User: A glutamate on a helix, flanked by other acidic residues, sits at the center of this site on a phosphotyrosine protein phosphatase I domain-containing protein from Bacillales.

Target: MKILFVCTDNFTRSVIAEFCMKKYLKITNNNSVRVASSGIRANSDISKYSSIHFEIMEELDIDTSDFKRTQFDETFFEEFNVIIGMSELHKDYIKQHYNRDIFLFNEVLDGQKTPVNISSPDSDDFLEQMNQLVRYIENSVPNLLKNLEKVEYSLSTKTVNRSSSLK

Starting nanobody: QWQLVESGGGLVQAGGSLRLSCTASGFTGDIRSMAWYRQTAGNEREWVAFIFRGGDILYAKSVKGRFTISRDNAKNTVYLQMNSLKPEDTAVYYCATRVREGGRPSKKHWGQGTPVTVSS

This is the structural model for those sequences.
Amino acid sequence: MKILFVCTDNFTRSVIAEFCMKKYLKITNNNSVRVASSGIRANSDISKYSSIHFEIMEELDIDTSDFKRTQFDETFFEEFNVIIGMSELHKDYIKQHYNRDIFLFNEVLDGQKTPVNISSPDSDDFLEQMNQLVRYIENSVPNLLKNLEKVEYSLSTKTVNRSSSLK
Amino acid sequence: QWQLVESGGGLVQAGGSLRLSCTASGFTGDIRSMAWYRQTAGNEREWVAFIFRGGDILYAKSVKGRFTISRDNAKNTVYLQMNSLKPEDTAVYYCATRVREGGRPSKKHWGQGTPVTVSS
Repeated sequence: MKILFVCTDNFTRSVIAEFCMKKYLKITNNNSVRVASSGIRANSDISKYSSIHFEIMEELDIDTSDFKRTQFDETFFEEFNVIIGMSELHKDYIKQHYNRDIFLFNEVLDGQKTPVNISSPDSDDFLEQMNQLVRYIENSVPNLLKNLEKVEYSLSTKTVNRSSSLK
Repeated sequence: QWQLVESGGGLVQAGGSLRLSCTASGFTGDIRSMAWYRQTAGNEREWVAFIFRGGDILYAKSVKGRFTISRDNAKNTVYLQMNSLKPEDTAVYYCATRVREGGRPSKKHWGQGTPVTVSS
């Protein structure tokens, strides 16, 4: 199974998901799953966002040394079995530009279409919110993977149909 | 040889206070962060508080508002002031420091731990 996490700039949410999953796969000795991340606007959205999540991940013994900001490319639909958006913004972008459906992180985890949110670097509690985000994603990874194995089985037995809007 | 020397643990009644200290010495690399962890019987060590080299501080939700971490960079000493202690805070408390040597990934080093018991 090949999993791709997608956010906007491939710097924060999708990166945390990739490297938290990589650590989990390593400590559980899972050699059958591969994971990567990308951003729908990674080449064009060069915002100066905080990098504190890399230090938080380092303290959790999550090795991020292989991190490389990666632009989402249409060929990824053929390369990856499962593509997961971190919010509806990413899902809607993929639908609009490629006419493909993807699941959301929280949709796979617990059935809710809620976003994995990120606060502004300028907020008063930004550092604590970033720590909570990293911990949330790390703690979610075991159940996310279990549920992804069920979803992959279902997708492998069904044809994905395109839907057309009458408007 | 490097050392992490912890002190300040003990027995205290619920609502009481303790102050832990840990001095790092003999490390040949760059000290990235200092932290406190705790471990209850049969469980993994859990994070309590971090202080980064630049002074940024993070607390576990369960201790925020009750515990205060501080660091004396000149002495490579980290402190944990624990106020309003609860029986759930009973654990062995471990000092940790993360050190980077050259271009290699940083490594975490552990103290021997100091027991804290909070009686009801």

How do they meet?

Expert: All structures and binding effects here are computed, not measured, and may be mistaken. Numbering runs sequentially along each chain, without an antibody scheme. That glutamate, target Glu59, meets binder Ser33 in CDR1, Phe50 and Phe52 in CDR2, and Arg98 and Lys108 in CDR3.

User: What happens with binder Asp56 to Ser, Arg98 to His and Ser106 to Lys?

Expert: This candidate ranks worse than the start and has no reliable pose. Originally, Asp56 touches target Leu127, Arg98 forms salt bridges with target Glu59 and Asp61, and Ser106 hydrogen-bonds to target Glu58. Losing arginine's charge may matter, but no mutation is isolated.

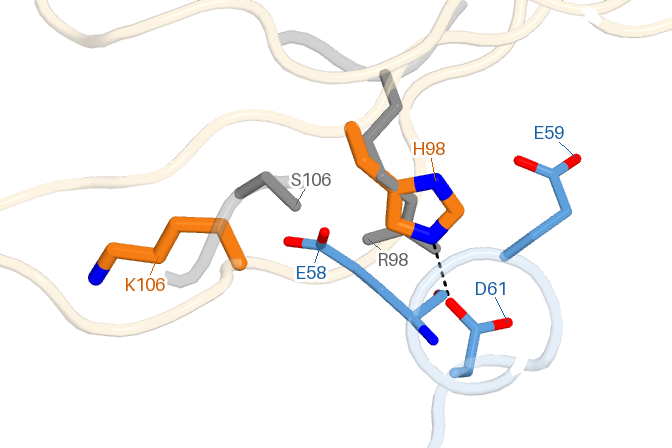
Arg98 to His and Ser106 to Lys near target Glu58, Glu59 and Asp61, with old side chains gray, new ones orange and target residues blue. In every panel, a dashed line is a polar contact in that particular model; the discussion ignores those that don't recur across predictions.

User: And Leu58 to Ser, in CDR2?

Expert: It scores below the start. Leucine rests against target Ile56, Leu127 and Asn131, a largely greasy patch that small, polar serine probably cannot cover. The candidate's placement is uncertain.

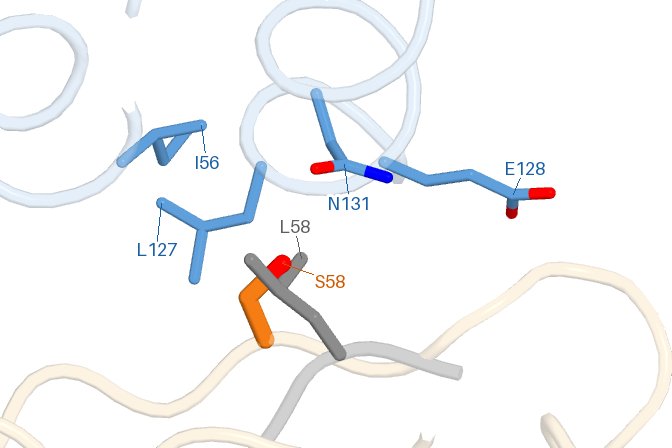
Leu58 to Ser near target Ile56, Leu127 and Asn131.

User: What about Phe50 to Tyr?

Expert: It ranks better and becomes the best design so far. Both rings lie against target Glu59, so the contacts leave the gain unexplained.

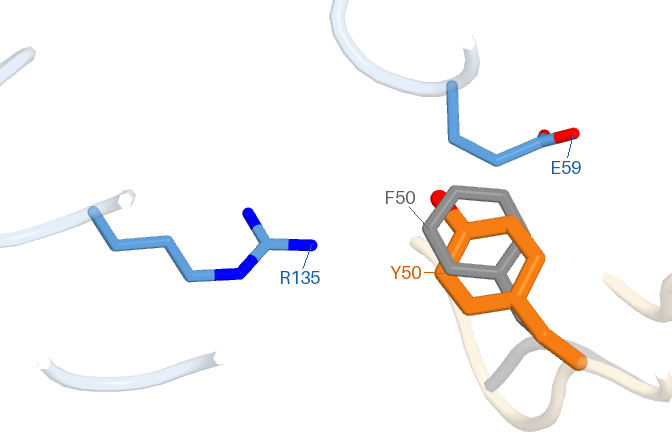
Phe50 to Tyr near target Glu59 and Arg135.

User: How about Phe52 to Tyr, Asp56 to Ser and Pro105 to Asn?

Expert: The candidate scores below the best design so far, without a dependable pose. Beforehand, Phe52 contacts target Ile52, Glu55 and Glu59, Asp56 contacts target Ile52 and Leu127, and Pro105 in CDR3 grazes target Asp63. Any of these mutations could be responsible.

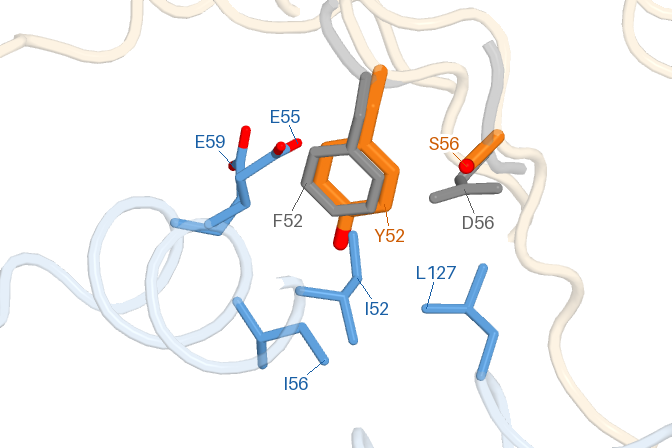
Phe52 to Tyr and Asp56 to Ser near target Ile52, Glu55 and Leu127.

User: Does Asp56 to Trp matter?

Expert: It ranks about level, so aspartate stays. Both side chains touch target Ile52 and Leu127, and the extra nonpolar surface apparently adds little.

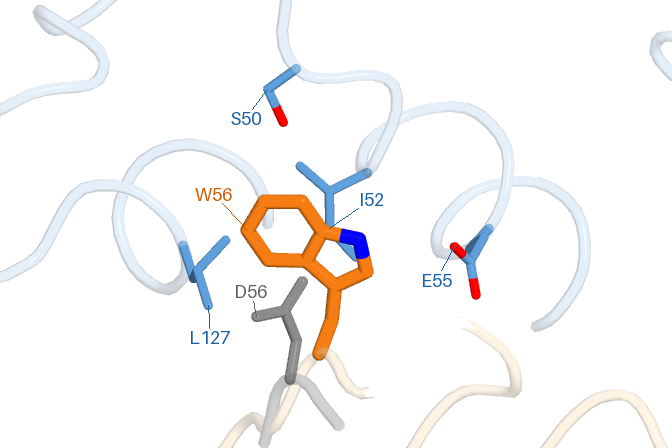
Asp56 to Trp near target Ile52 and Leu127.

User: What does Arg53 to Pro do in CDR2?

Expert: By the model, it makes binding more likely, and it is kept. Arginine only brushes target Glu55, whereas proline sits against it. Target Ile56 also trades contact with binder Leu58 for Phe52. Proline restricts the backbone, which may hold the loop in a suitable shape.

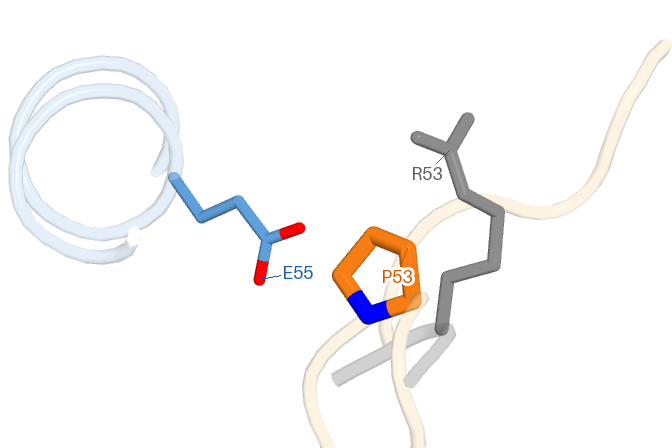
Arg53 to Pro near target Glu55.

User: And Arg98 to Lys?

Expert: That ranks worse. Lysine keeps the hydrogen bond to target Glu58's backbone and the salt bridge to target Asp61, but loses the bridge to Glu59. New polar contacts from binder Tyr37, Tyr50 and Lys108 do not compensate. Arginine's broad charged tip probably spans two carboxylates more easily.

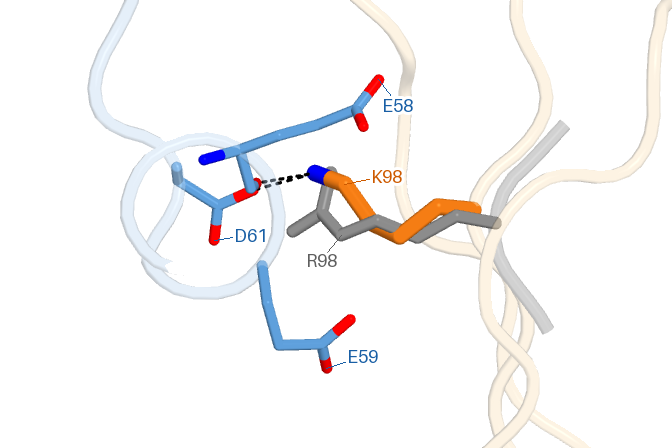
Arg98 to Lys near target Glu58, Glu59 and Asp61.

User: What about Ser33 to Thr, Tyr50 to Phe and Gly54 to Ser?

Expert: Together they score above the best design so far, and all carry forward. Thr33 retains the hydrogen bond to target Glu59 and adds packing. In CDR2, Ser54 hydrogen-bonds to target Glu55 through backbone and side chain, where glycine hardly makes contact. Phe50 only skims target Glu59 and Arg135, while binder Arg32 gains contact with target Glu58. The credit cannot be divided from this candidate.

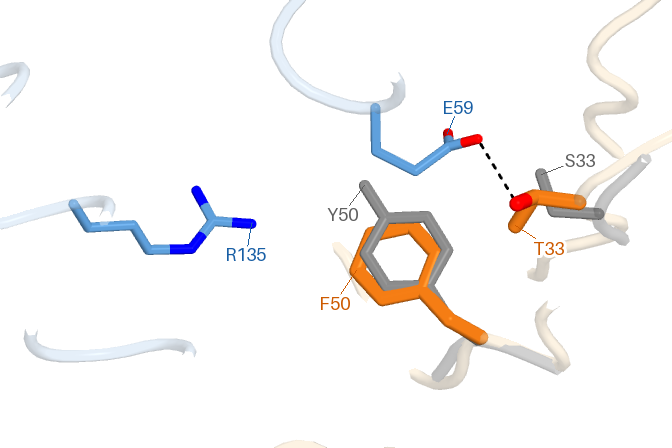
Ser33 to Thr and Tyr50 to Phe near target Glu59 and Arg135.

User: How does Lys108 to Tyr fare?

Expert: It ranks far worse. Tyrosine touches and hydrogen-bonds to target Glu59, which lysine scarcely reaches here. However, binder Arg32 loses its packing against target Glu58, Phe52 loses target Ile56, and Arg98 loses a hydrogen bond to target Glu59's backbone. The ring may displace its neighbors, and it removes a positive charge near acids.

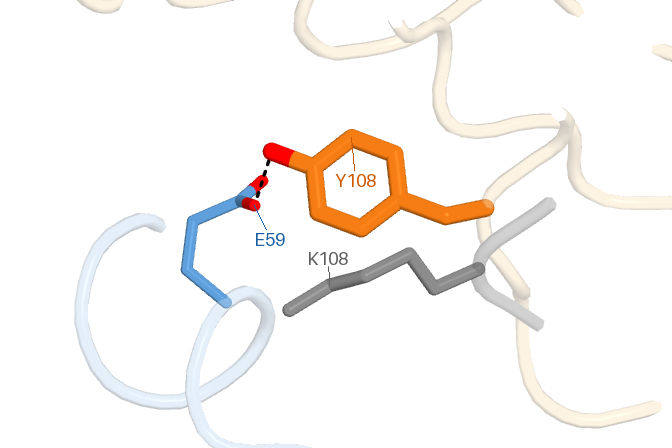
Lys108 to Tyr near target Glu59.

User: And Thr33 to Tyr, Phe52 to Asp and Pro53 to Arg?

Expert: This candidate is far less likely to bind, by the model, and cannot be placed confidently. It replaces threonine's bond to target Glu59, phenylalanine's packing against target Ile52, Glu55 and Ile56, and proline's contact with target Glu55. Crowding and charge repulsion are both plausible.

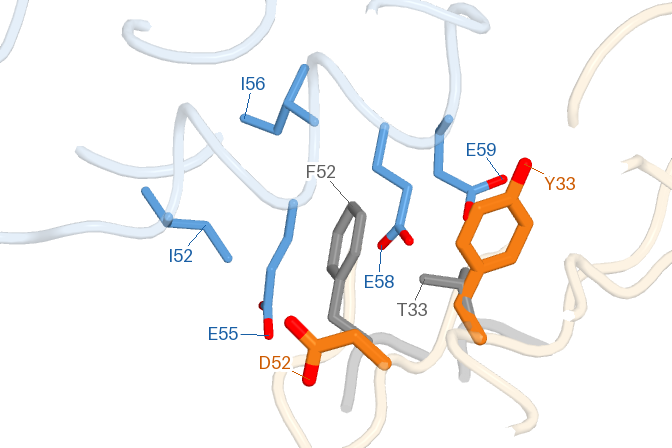
Phe52 to Asp and Thr33 to Tyr, overlaid on the earlier pose, near target Ile52, Glu55 and Glu59.

User: What does Arg98 to Lys do in this background?

Expert: It scores below the best design so far. The salt bridge and backbone hydrogen bond to target Glu59 disappear, as do binder Thr33's contacts there, although Tyr37 and Phe50 gain some. This again suggests that charge alone is insufficient.

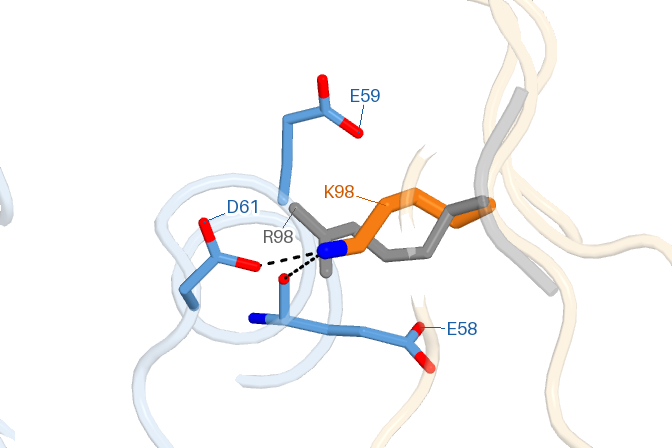
Arg98 to Lys beside target Glu58, Glu59 and Asp61.

User: And Thr33 to Ala?

Expert: It ranks worse. Alanine still touches target Glu59 but cannot supply the hydrogen bond, so the hydroxyl appears useful.

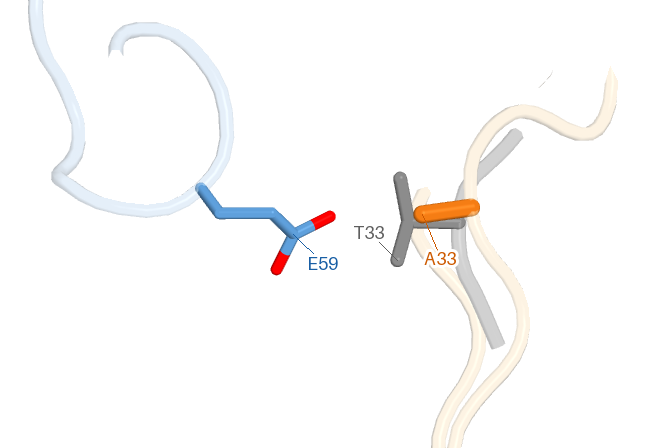
Thr33 to Ala near target Glu59.

User: What about Phe52 to Arg?

Expert: It scores far below the best design so far, with no trustworthy pose. Despite the nearby acids, phenylalanine lies against target Ile52 and Ile56 as well as Glu55. A charged group probably suits those isoleucines poorly.

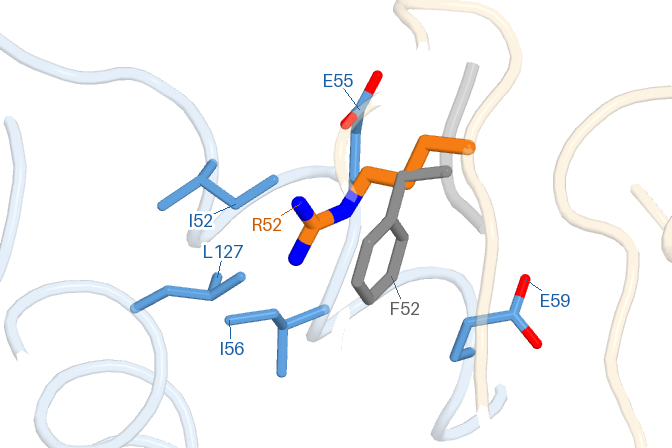
Phe52 to Arg, overlaid on the earlier pose, near target Ile52, Glu55 and Ile56.

User: How about Phe52 to Asp, Ser54 to His and Asp56 to Tyr?

Expert: The combination ranks far worse, and its contacts are uncertain. It replaces Phe52's ring, Ser54's hydroxyl at target Glu55, and Asp56 beside target Ile52. Losing the ring is a likely contributor, given the arginine result, but the other mutations may share the cost.

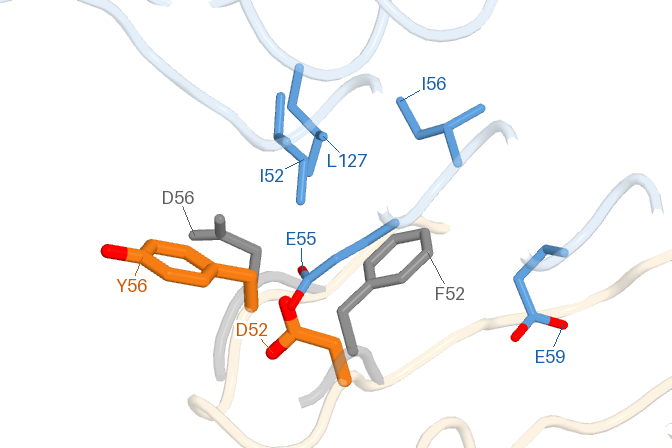
Asp56 to Tyr and Phe52 to Asp, overlaid on the earlier pose, near target Ile52, Glu55 and Leu127.

User: What does Phe50 to Tyr do in this background?

Expert: Binding becomes more likely, by the model, and tyrosine is kept. It settles against target Glu59, which phenylalanine only skims, although binder Arg98 loses its bond to that residue's backbone. The earlier triple mutation therefore probably gains despite its phenylalanine.

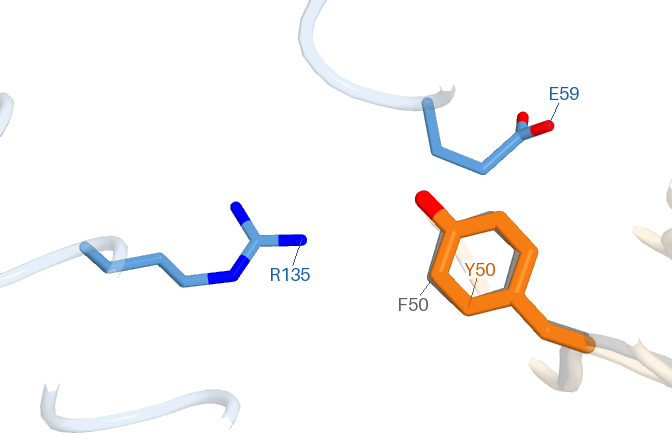
Phe50 to Tyr beside target Glu59 and Arg135.

User: And Asp56 to Tyr?

Expert: It scores about the same, so aspartate remains. Tyrosine keeps the contact with target Ile52 and adds Leu127, but as with tryptophan, a ring brings no clear benefit.

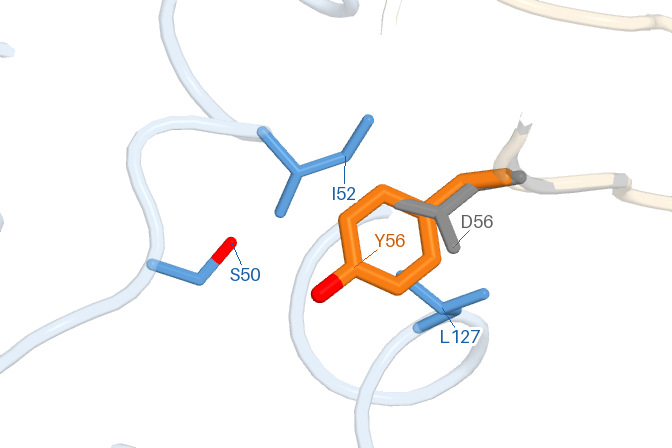
Asp56 to Tyr near target Ser50, Ile52 and Leu127.

User: Which design ranks best overall?

Expert: The one carrying Ser33 to Thr, Phe50 to Tyr, Arg53 to Pro and Gly54 to Ser. It ranks far better than the start, with moderate confidence in its predicted interface.

Its sequence: QWQLVESGGGLVQAGGSLRLSCTASGFTGDIRTMAWYRQTAGNEREWVAYIFPSGDILYAKSVKGRFTISRDNAKNTVYLQMNSLKPEDTAVYYCATRVREGGRPSKKHWGQGTPVTVSS

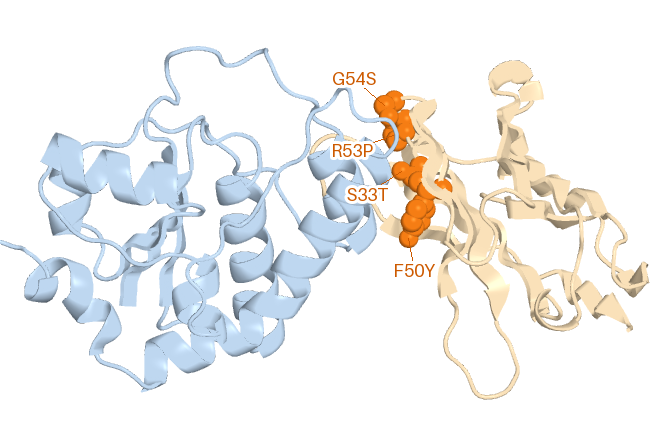
The whole final complex, with the target pale blue, the binder pale orange and side chains that differ from the start as orange spheres.

User: What does this target want from a binder?

Expert: The predictions favor positive charges and hydrogen-bond donors around the target's acids. Binder Arg98 bridges target Glu59 and Asp61, while Thr33, Tyr50 and Lys108 also meet Glu59. Binder Arg32, Arg100 and Ser106 engage target Glu58, and Pro53 and Ser54 fit against target Glu55. Framework Lys64 pairs with target Glu128.

They also favor nonpolar side chains alongside: binder Phe52 on target Ile52 and Ile56, and binder Leu58 on target Leu127. Binder position 56 tolerates aspartate, tryptophan or tyrosine. In the binder, the predictions argue against charge at 52, serine at 58, alanine at 33, lysine at 98 and tyrosine at 108.